Antibody variants against ClpS

The target is the bacterial ATP-dependent Clp protease adapter protein ClpS.

Target sequence: MTQTRQTRVPFTAGISAGPQTTYRPLETEEASEQAVSDEPPMYRVLLLNDDFTPMDFVVQILMQLFGMTFDQANAVMLEVHHYGRGVCGEFTREIAETRVSQVNQIAREHEYPLMCVMERAD

Starting antibody Fv, numbered sequentially along each chain: VH: EVQLVQSGAEVKKPGSSVKVSCKASGGNFSASFMSWVRQAPGQGLEWMGVILVIAGNTDYAQKFQGRVTITADESTSTAYMELSSLRSEDTAVYYCARLRIYGLSLVLLYWGQGTLVTVSS VL: NFMLTQPHSVSESPGKTVTISCTRSSGSIRDSYVQWYQQRPGSAPTTVIYRNDERPSGVPDRFSGSIDSSSNSASLTISGLKTEDEADYYCQSYDNEKNYFVFGGGTKLTVL

This is the structural model for those sequences.
Amino acid sequence: MTQTRQTRVPFTAGISAGPQTTYRPLETEEASEQAVSDEPPMYRVLLLNDDFTPMDFVVQILMQLFGMTFDQANAVMLEVHHYGRGVCGEFTREIAETRVSQVNQIAREHEYPLMCVMERAD
Amino acid sequence: EVQLVQSGAEVKKPGSSVKVSCKASGGNFSASFMSWVRQAPGQGLEWMGVILVIAGNTDYAQKFQGRVTITADESTSTAYMELSSLRSEDTAVYYCARLRIYGLSLVLLYWGQGTLVTVSS
Amino acid sequence: NFMLTQPHSVSESPGKTVTISCTRSSGSIRDSYVQWYQQRPGSAPTTVIYRNDERPSGVPDRFSGSIDSSSNSASLTISGLKTEDEADYYCQSYDNEKNYFVFGGGTKLTVL
């Protein structure tokens, strides 16, 4: 892993979707009789550890696509490294699906096996 | 192989706008970063801004903030740079470039052929 | 913010070695990676070095890059100089305070 001194965000993401920020959800489901919440379900977007994707690449993805600061991105990258997975944020289903697809497409273009997945946040 | 082909030279009057196109072939355009760099006659390279195509996120150099708009059309694999309120000092060759991420480095690997924009009264 | 300073011109004979310097004015050269671009007359720039010392595919191994913390500089070294190497060369790095690309002023390499 690179020991380069923390580089300030090389790009500032123009759209901030920081880890604690969620997009306004779209209506996505038919409610069952037992649903008591008007809020659509939220999904966690996660990065999975692997032995081949550079840690610095993960930091860049988090900064560029999720609007994280370097310190935030580095902390999530360390979670991925230490615990096998790290949370990028929580979103409605359609937004989470979009983020997962975007990360995986960028990773594939750079020929890295990095996997982004989603799970219901309950 | 990645290729970037830009629109032809333009002659503009002060106060007008110009929109330069950059059509990409090869690679996955949607998953790319596209950047714009200009070069005034006899001068060095000057970064203008970048777009992450798939997400639409942009970042602009402070000097051009408010005058430059970078966009992309995934269906035509084309990036655009629009510069408004043109002045004579905006006369330059405008290059598009495709970036890749290498660690914390952002690398302008592939360059378009350049588009000369001349601003004269 | 910082600047990158390059010599205005350098020259050397075919077959010899030339080194082009790129000095960072403030902060450490190690704070960000350095890239090098070659621009032949009338042509678009091409990348010859990235991440301080790595070559893109297709760039001959006679092009090499290095970093020197003590002089706060990067260097592009071209060995076995060929007439086709005659070009302008630009270094580039990141300004951590301004969050954007910084280019050096460029160096004209003449191969005599």

All structures and outcomes here come from computed predictions of the binding interface, not from measurements.

Trial 1 makes three heavy-chain swaps, G27S, T58F and R98Q, which together are predicted to be very harmful. In the starting design, Gly27 in CDR-H1 grazes target Glu109, Thr58 in CDR-H2 has no stable contact, and Arg98 in CDR-H3 forms a salt bridge with Glu109. The variant cannot be placed reliably on ClpS, so its contacts are unknown. Neutral glutamine cannot keep the charge pair, a plausible cost, but the other swaps may contribute. The starting design remains the current lead.

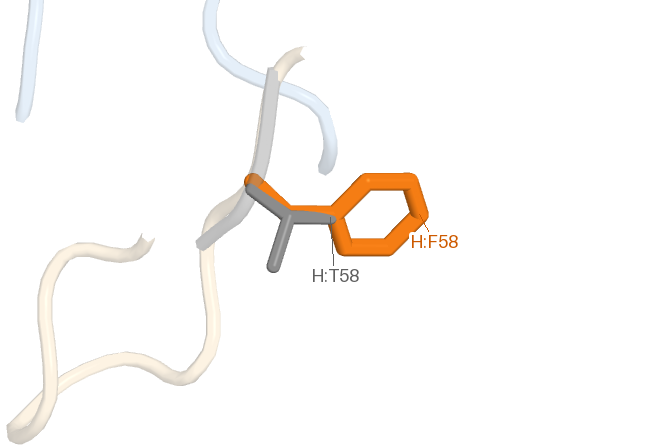
Heavy-chain T58F on the earlier pose, with the old side chain gray and the new one orange; target residues, blue in close-ups, are too distant to appear. Here and below, any dashes link polar atoms that lie close in one sampled model; the text goes by what most predictions agree on, which may be fewer bonds.

In trial 2, light-chain N96S is predicted to be very harmful. Asn96 in CDR-L3 has no consistent target contact, yet the shorter serine leaves no dependable model of the complex. Contacts do not explain this, though the amide may help shape its loop.

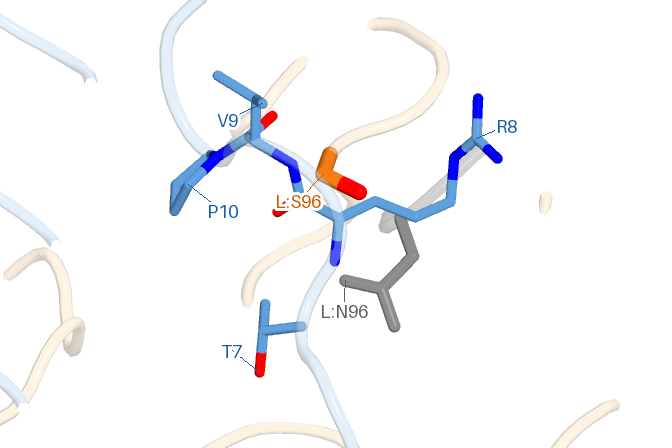
Light-chain N96S on the earlier pose, near target Thr7, Arg8, Val9 and Pro10.

Trial 3 tests heavy-chain R100Y, and the prediction is that it is severely harmful. Arg100 in CDR-H3 hydrogen-bonds to the backbone of target Glu109 and rests against His110. With tyrosine, no clear binding arrangement emerges. A rigid, neutral ring probably substitutes poorly for a flexible, positive side chain beside target Glu109 and Glu111.

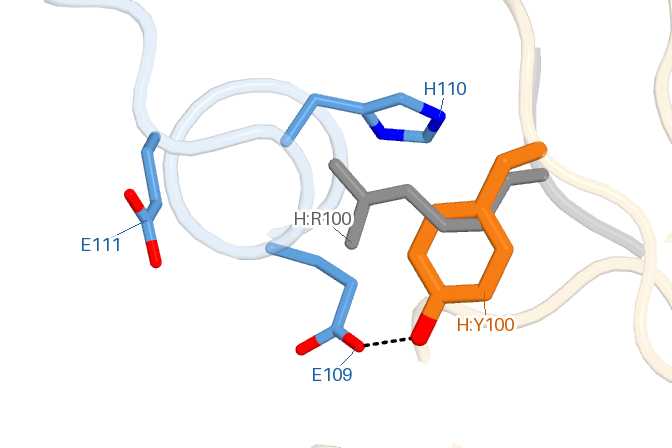
Heavy-chain R100Y beside target Glu109, His110 and Glu111.

Trial 4 combines heavy-chain G56D with light-chain N96S and F101M, a set predicted to be very harmful. Neither Gly56 in CDR-H2 nor the two CDR-L3 residues steadily touch ClpS, and the variant's placement is uncertain. N96S alone does comparable damage, so the other two swaps cannot be judged.

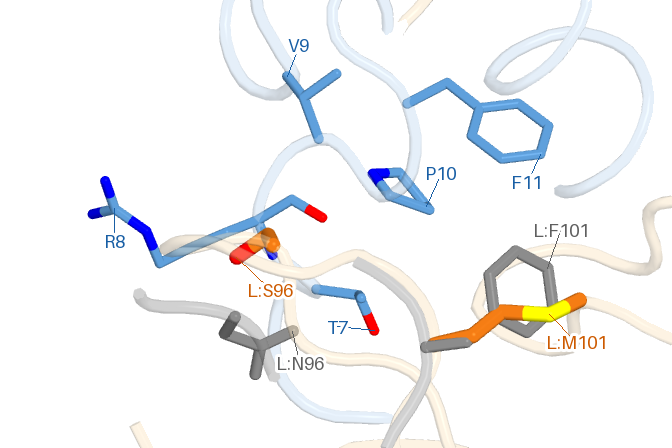
Light-chain N96S and F101M on the earlier pose, near target Thr7 through Phe11.

In trial 5, light-chain P56F is predicted to be helpful. Neither proline nor phenylalanine makes a lasting target contact from this CDR-L2 position, but the antibody shifts on ClpS. Replacing proline frees the backbone and here adds an aromatic ring, so the benefit may arise indirectly within the antibody. This variant becomes the current lead.

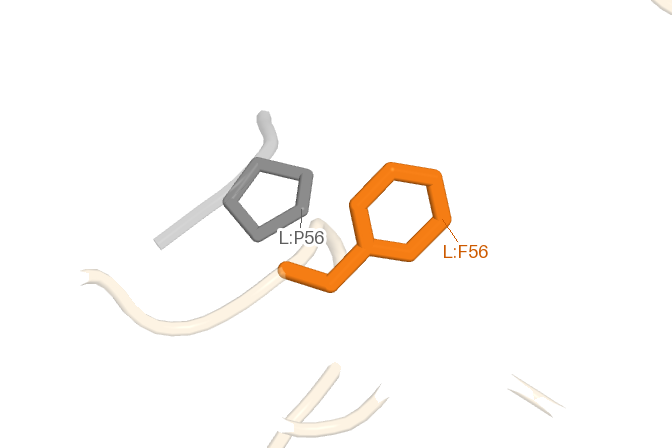
Light-chain P56F, with no target residue close enough to show.

Trial 6 adds light-chain E97R, which is predicted to be harmful. Glu97 in CDR-L3 has no regular target partner, whereas arginine lies against target Phe70 and forms a salt bridge with Asp71. The pose moves, and heavy-chain Arg100 gains a hydrogen bond to the backbone of target His110. These attractive contacts do not explain the decline, a reminder that added interactions need not improve a design. The swap is set aside.

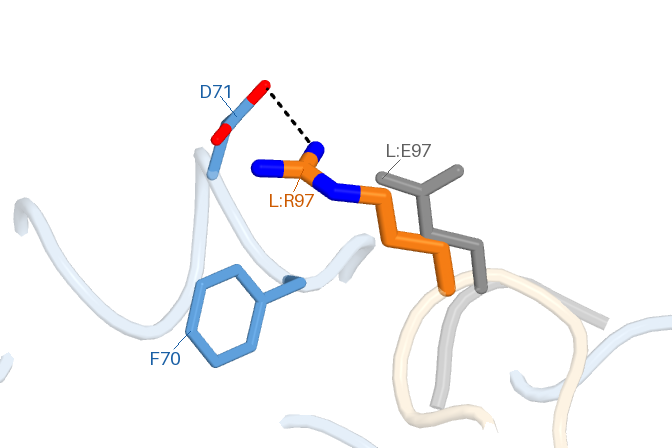
Light-chain E97R beside target Phe70 and Asp71, with the old binder laid onto the new pose.

Trial 7 brings together heavy-chain L104F and light-chain R30K and Y33R, and is predicted to be very harmful. In the current lead, Leu104 in CDR-H3 nestles against target Asp56, Val59 and Phe70 while its backbone hydrogen-bonds to Gln60. In CDR-L1, Arg30 brushes target Arg5 and Tyr33 has no stable contact. The variant has no trustworthy pose. Phenylalanine might crowd the leucine's site, but the three effects cannot be separated here.

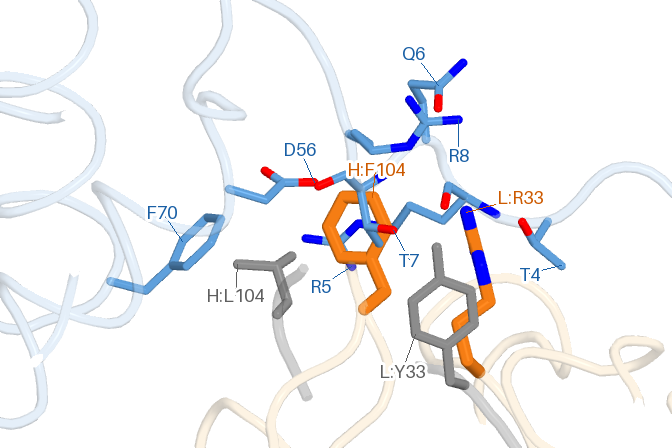
Heavy-chain L104F and light-chain Y33R on the earlier pose, with target Thr4 through Arg8, Asp56 and Phe70.

Trial 8 applies light-chain N96S to the current lead, where it is again predicted to be very harmful. Asn96 now lightly touches target Gln60 and Met63, and serine leaves the complex unresolved. The same result in two backgrounds, with little direct contact in either, suggests a structural role for this asparagine.

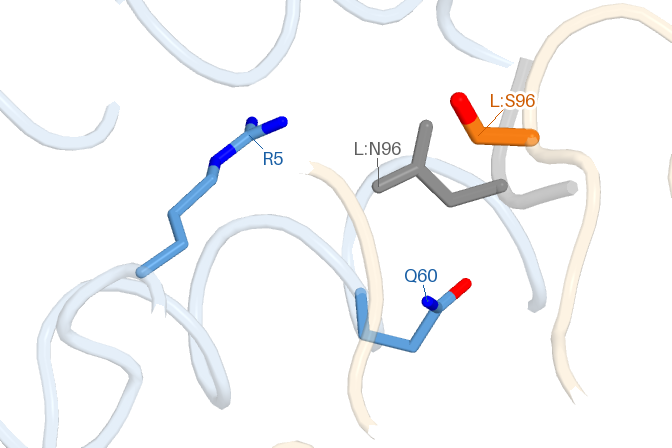
Light-chain N96S on the earlier pose, near target Arg5 and Gln60.

For trial 9, light-chain R30K alone is predicted to be severely harmful. Arg30 only skims target Arg5, yet the lysine variant cannot be positioned with confidence. Both side chains are positive, so arginine's reach or richer hydrogen bonding may be what matters. This swap could also account for trial 7, leaving its companions there unjudged.

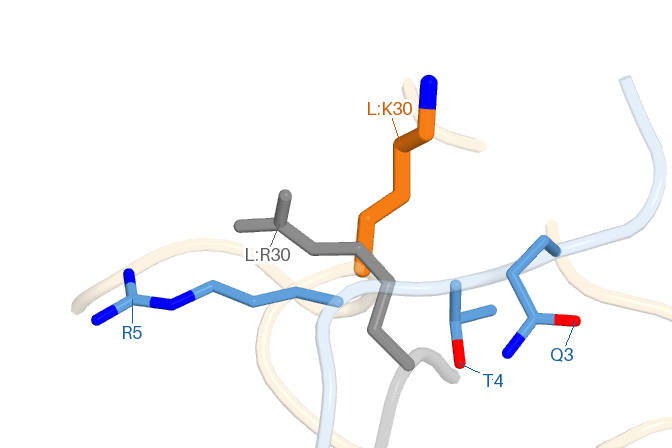
Light-chain R30K near target Gln3, Thr4 and Arg5.

Trial 10 makes heavy-chain I54L, predicted to be very harmful. Ile54 in CDR-H2 lies along a target helix, against Gln102, Gln105 and Ile106, and its backbone hydrogen-bonds to Gln102. Leucine yields no reliable pose. It matches isoleucine in size and nonpolar character but branches one carbon farther out, which suggests that this site is sensitive to shape.

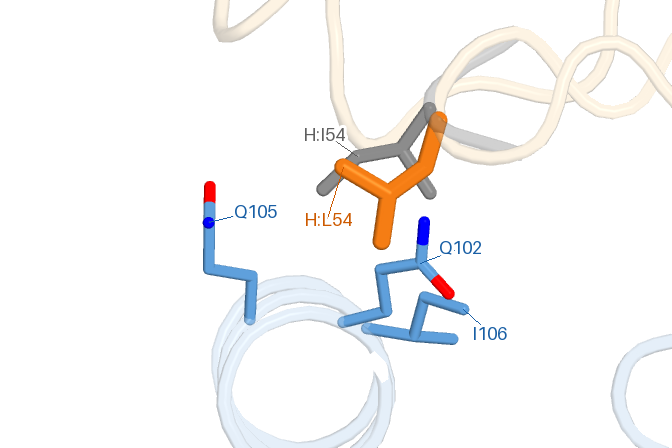
Heavy-chain I54L on the earlier pose, with target Gln102, Gln105 and Ile106.

In trial 11, heavy-chain V53P joins light-chain R30G and D31S, and the combination is predicted to be highly harmful. Val53 in CDR-H2 has no persistent contact, while in CDR-L1 Arg30 grazes target Arg5 and Asp31 forms a salt bridge with it. The new contacts cannot be established. Each swap is suspect: proline constrains the backbone, glycine removes an arginine already seen to be sensitive, and serine lacks the charge to pair with Arg5.

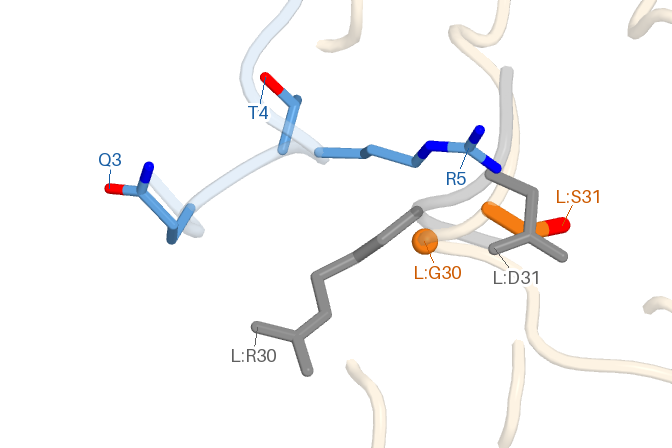
Light-chain R30G and D31S on the earlier pose, near target Gln3, Thr4 and Arg5.

Trial 12 combines heavy-chain N57L with light-chain E97R and F101H, and this set is predicted to be helpful. Asn57 in CDR-H2 hydrogen-bonds to the backbone of target Gln64. Leucine gives that up and leans on target Arg8, whose long carbon stem can suit a nonpolar neighbor. Neither light-chain position holds a steady contact before or after. The antibody also shifts, bringing heavy-chain Leu106 against target Gln60 and light-chain Asn99 against target Arg5.

No single swap can take the credit. E97R, harmful alone in trial 6, may act differently here or simply be outweighed. All three swaps join P56F in the current lead.

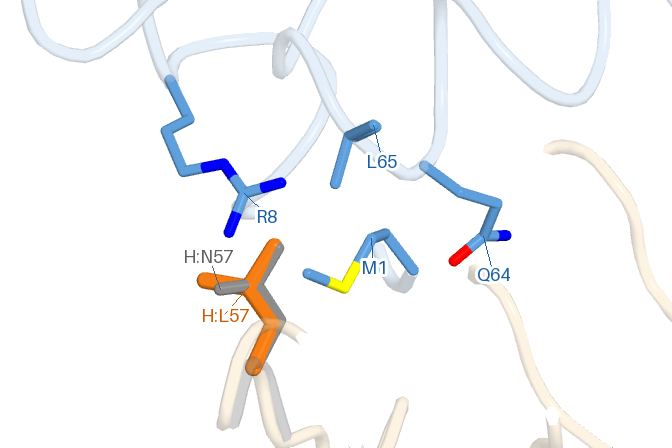
Heavy-chain N57L with target Met1, Arg8, Gln64 and Leu65, the old binder laid onto the new pose.

Heavy-chain A55H, in trial 13, is predicted to be very harmful. Ala55 in CDR-H2 just reaches target Leu65 and Gln102, and the histidine variant finds no convincing placement. Where a methyl group already meets the target, there may be too little room for a ring.

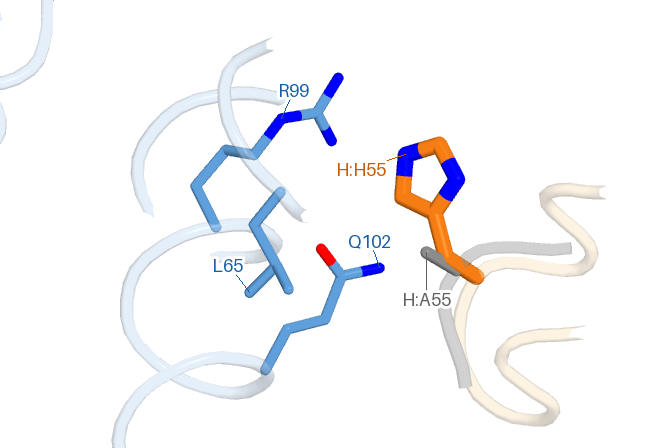
Heavy-chain A55H near target Leu65, Arg99 and Gln102.

Trial 14 makes heavy-chain F33S and G103S along with light-chain R97I; together they are predicted to be severely harmful. Phe33 in CDR-H1 presses against target Gln64, the backbone of Gly103 in CDR-H3 hydrogen-bonds to target Gln60, and Arg97 has no firm contact. The resulting model is too uncertain to read. Losing the aromatic surface or glycine's backbone freedom could be costly, but no swap is isolated.

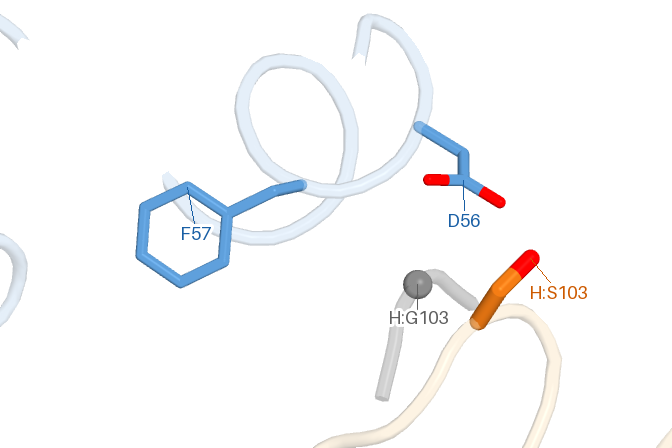
Heavy-chain G103S on the earlier pose, near target Asp56 and Phe57.

In trial 15, heavy-chain R100Q and S105T with light-chain K98S are predicted to be very harmful. Arg100 rests on target His110, while Ser105 in CDR-H3 and Lys98 in CDR-L3 only brush target Gln60 and Thr2, respectively. No dependable pose results. Given trial 3, the loss of arginine is a reasonable suspect, although the other swaps may share the blame.

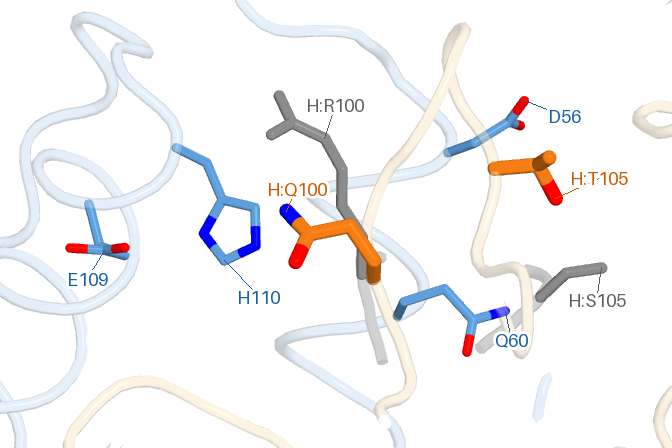
Heavy-chain R100Q and S105T with target Asp56, Gln60, Glu109 and His110.

Trial 16 tests heavy-chain M34F, which is predicted to be helpful. Neither side chain steadily contacts ClpS from this CDR-H1 position. Elsewhere, heavy-chain Arg100 regains its hydrogen bond to the backbone of target Glu109, and heavy-chain Leu106 loses contact with target Gln60. Phenylalanine may alter the antibody's internal packing and so adjust the loops. The swap is kept.

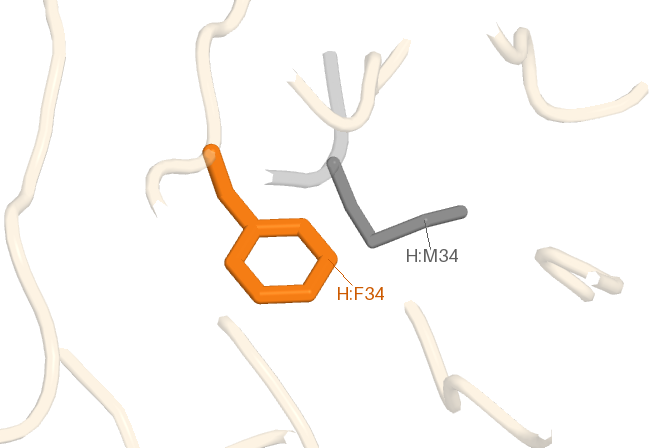
Heavy-chain M34F, with no target residue close enough to show.

The best design overall carries heavy-chain M34F and N57L with light-chain P56F, E97R and F101H. It is predicted to be far better than the start, and its interface is modelled with confidence.

Final sequence: VH: EVQLVQSGAEVKKPGSSVKVSCKASGGNFSASFFSWVRQAPGQGLEWMGVILVIAGLTDYAQKFQGRVTITADESTSTAYMELSSLRSEDTAVYYCARLRIYGLSLVLLYWGQGTLVTVSS VL: NFMLTQPHSVSESPGKTVTISCTRSSGSIRDSYVQWYQQRPGSAPTTVIYRNDERFSGVPDRFSGSIDSSSNSASLTISGLKTEDEADYYCQSYDNRKNYHVFGGGTKLTVL

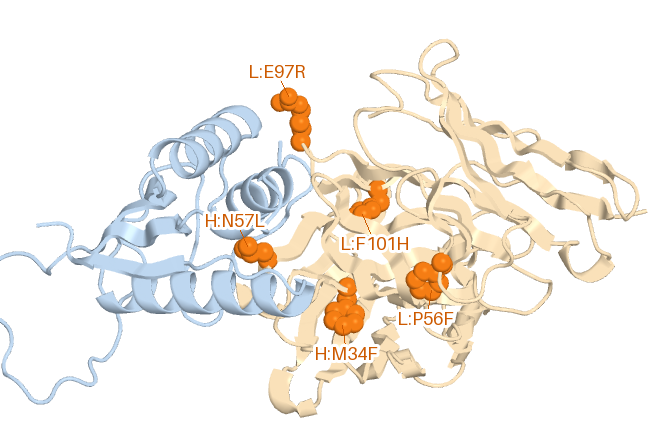
The whole final complex, with ClpS pale blue, the antibody pale orange and side chains that differ from the start as orange spheres.

The predictions favor an interface carried mainly by the heavy chain. Nonpolar Ala31, Leu52 and Ile54 cover the target helix around Gln105 and Ile106, and aromatic Phe33 meets target Gln64. Heavy-chain Ile101 and Leu104 combine backbone hydrogen bonds with hydrophobic packing around target Phe57, Val59 and Phe70. Positive heavy-chain Arg98 and Arg100 pair with target Glu109 and Glu111, respectively, while negative heavy-chain Asp59 pairs with target Arg5. Polar side chains add hydrogen bonds, from heavy-chain Asn28 to target Gln105 and from light-chain Tyr94 and Asn99 to target Gln64.

Away from direct contact, the predictions favor phenylalanine at heavy-chain 34 and light-chain 56. Heavy-chain Leu57 and light-chain Arg97 and His101 are supported only as a set, with Leu57 finally resting on target Arg8 and Arg97 on target Phe70. The predictions argue against leucine at heavy-chain 54, a bulky histidine at 55 and tyrosine at 100. They also favor retaining light-chain Arg30 and Asn96, where even conservative swaps are predicted to be very harmful despite little contact with ClpS.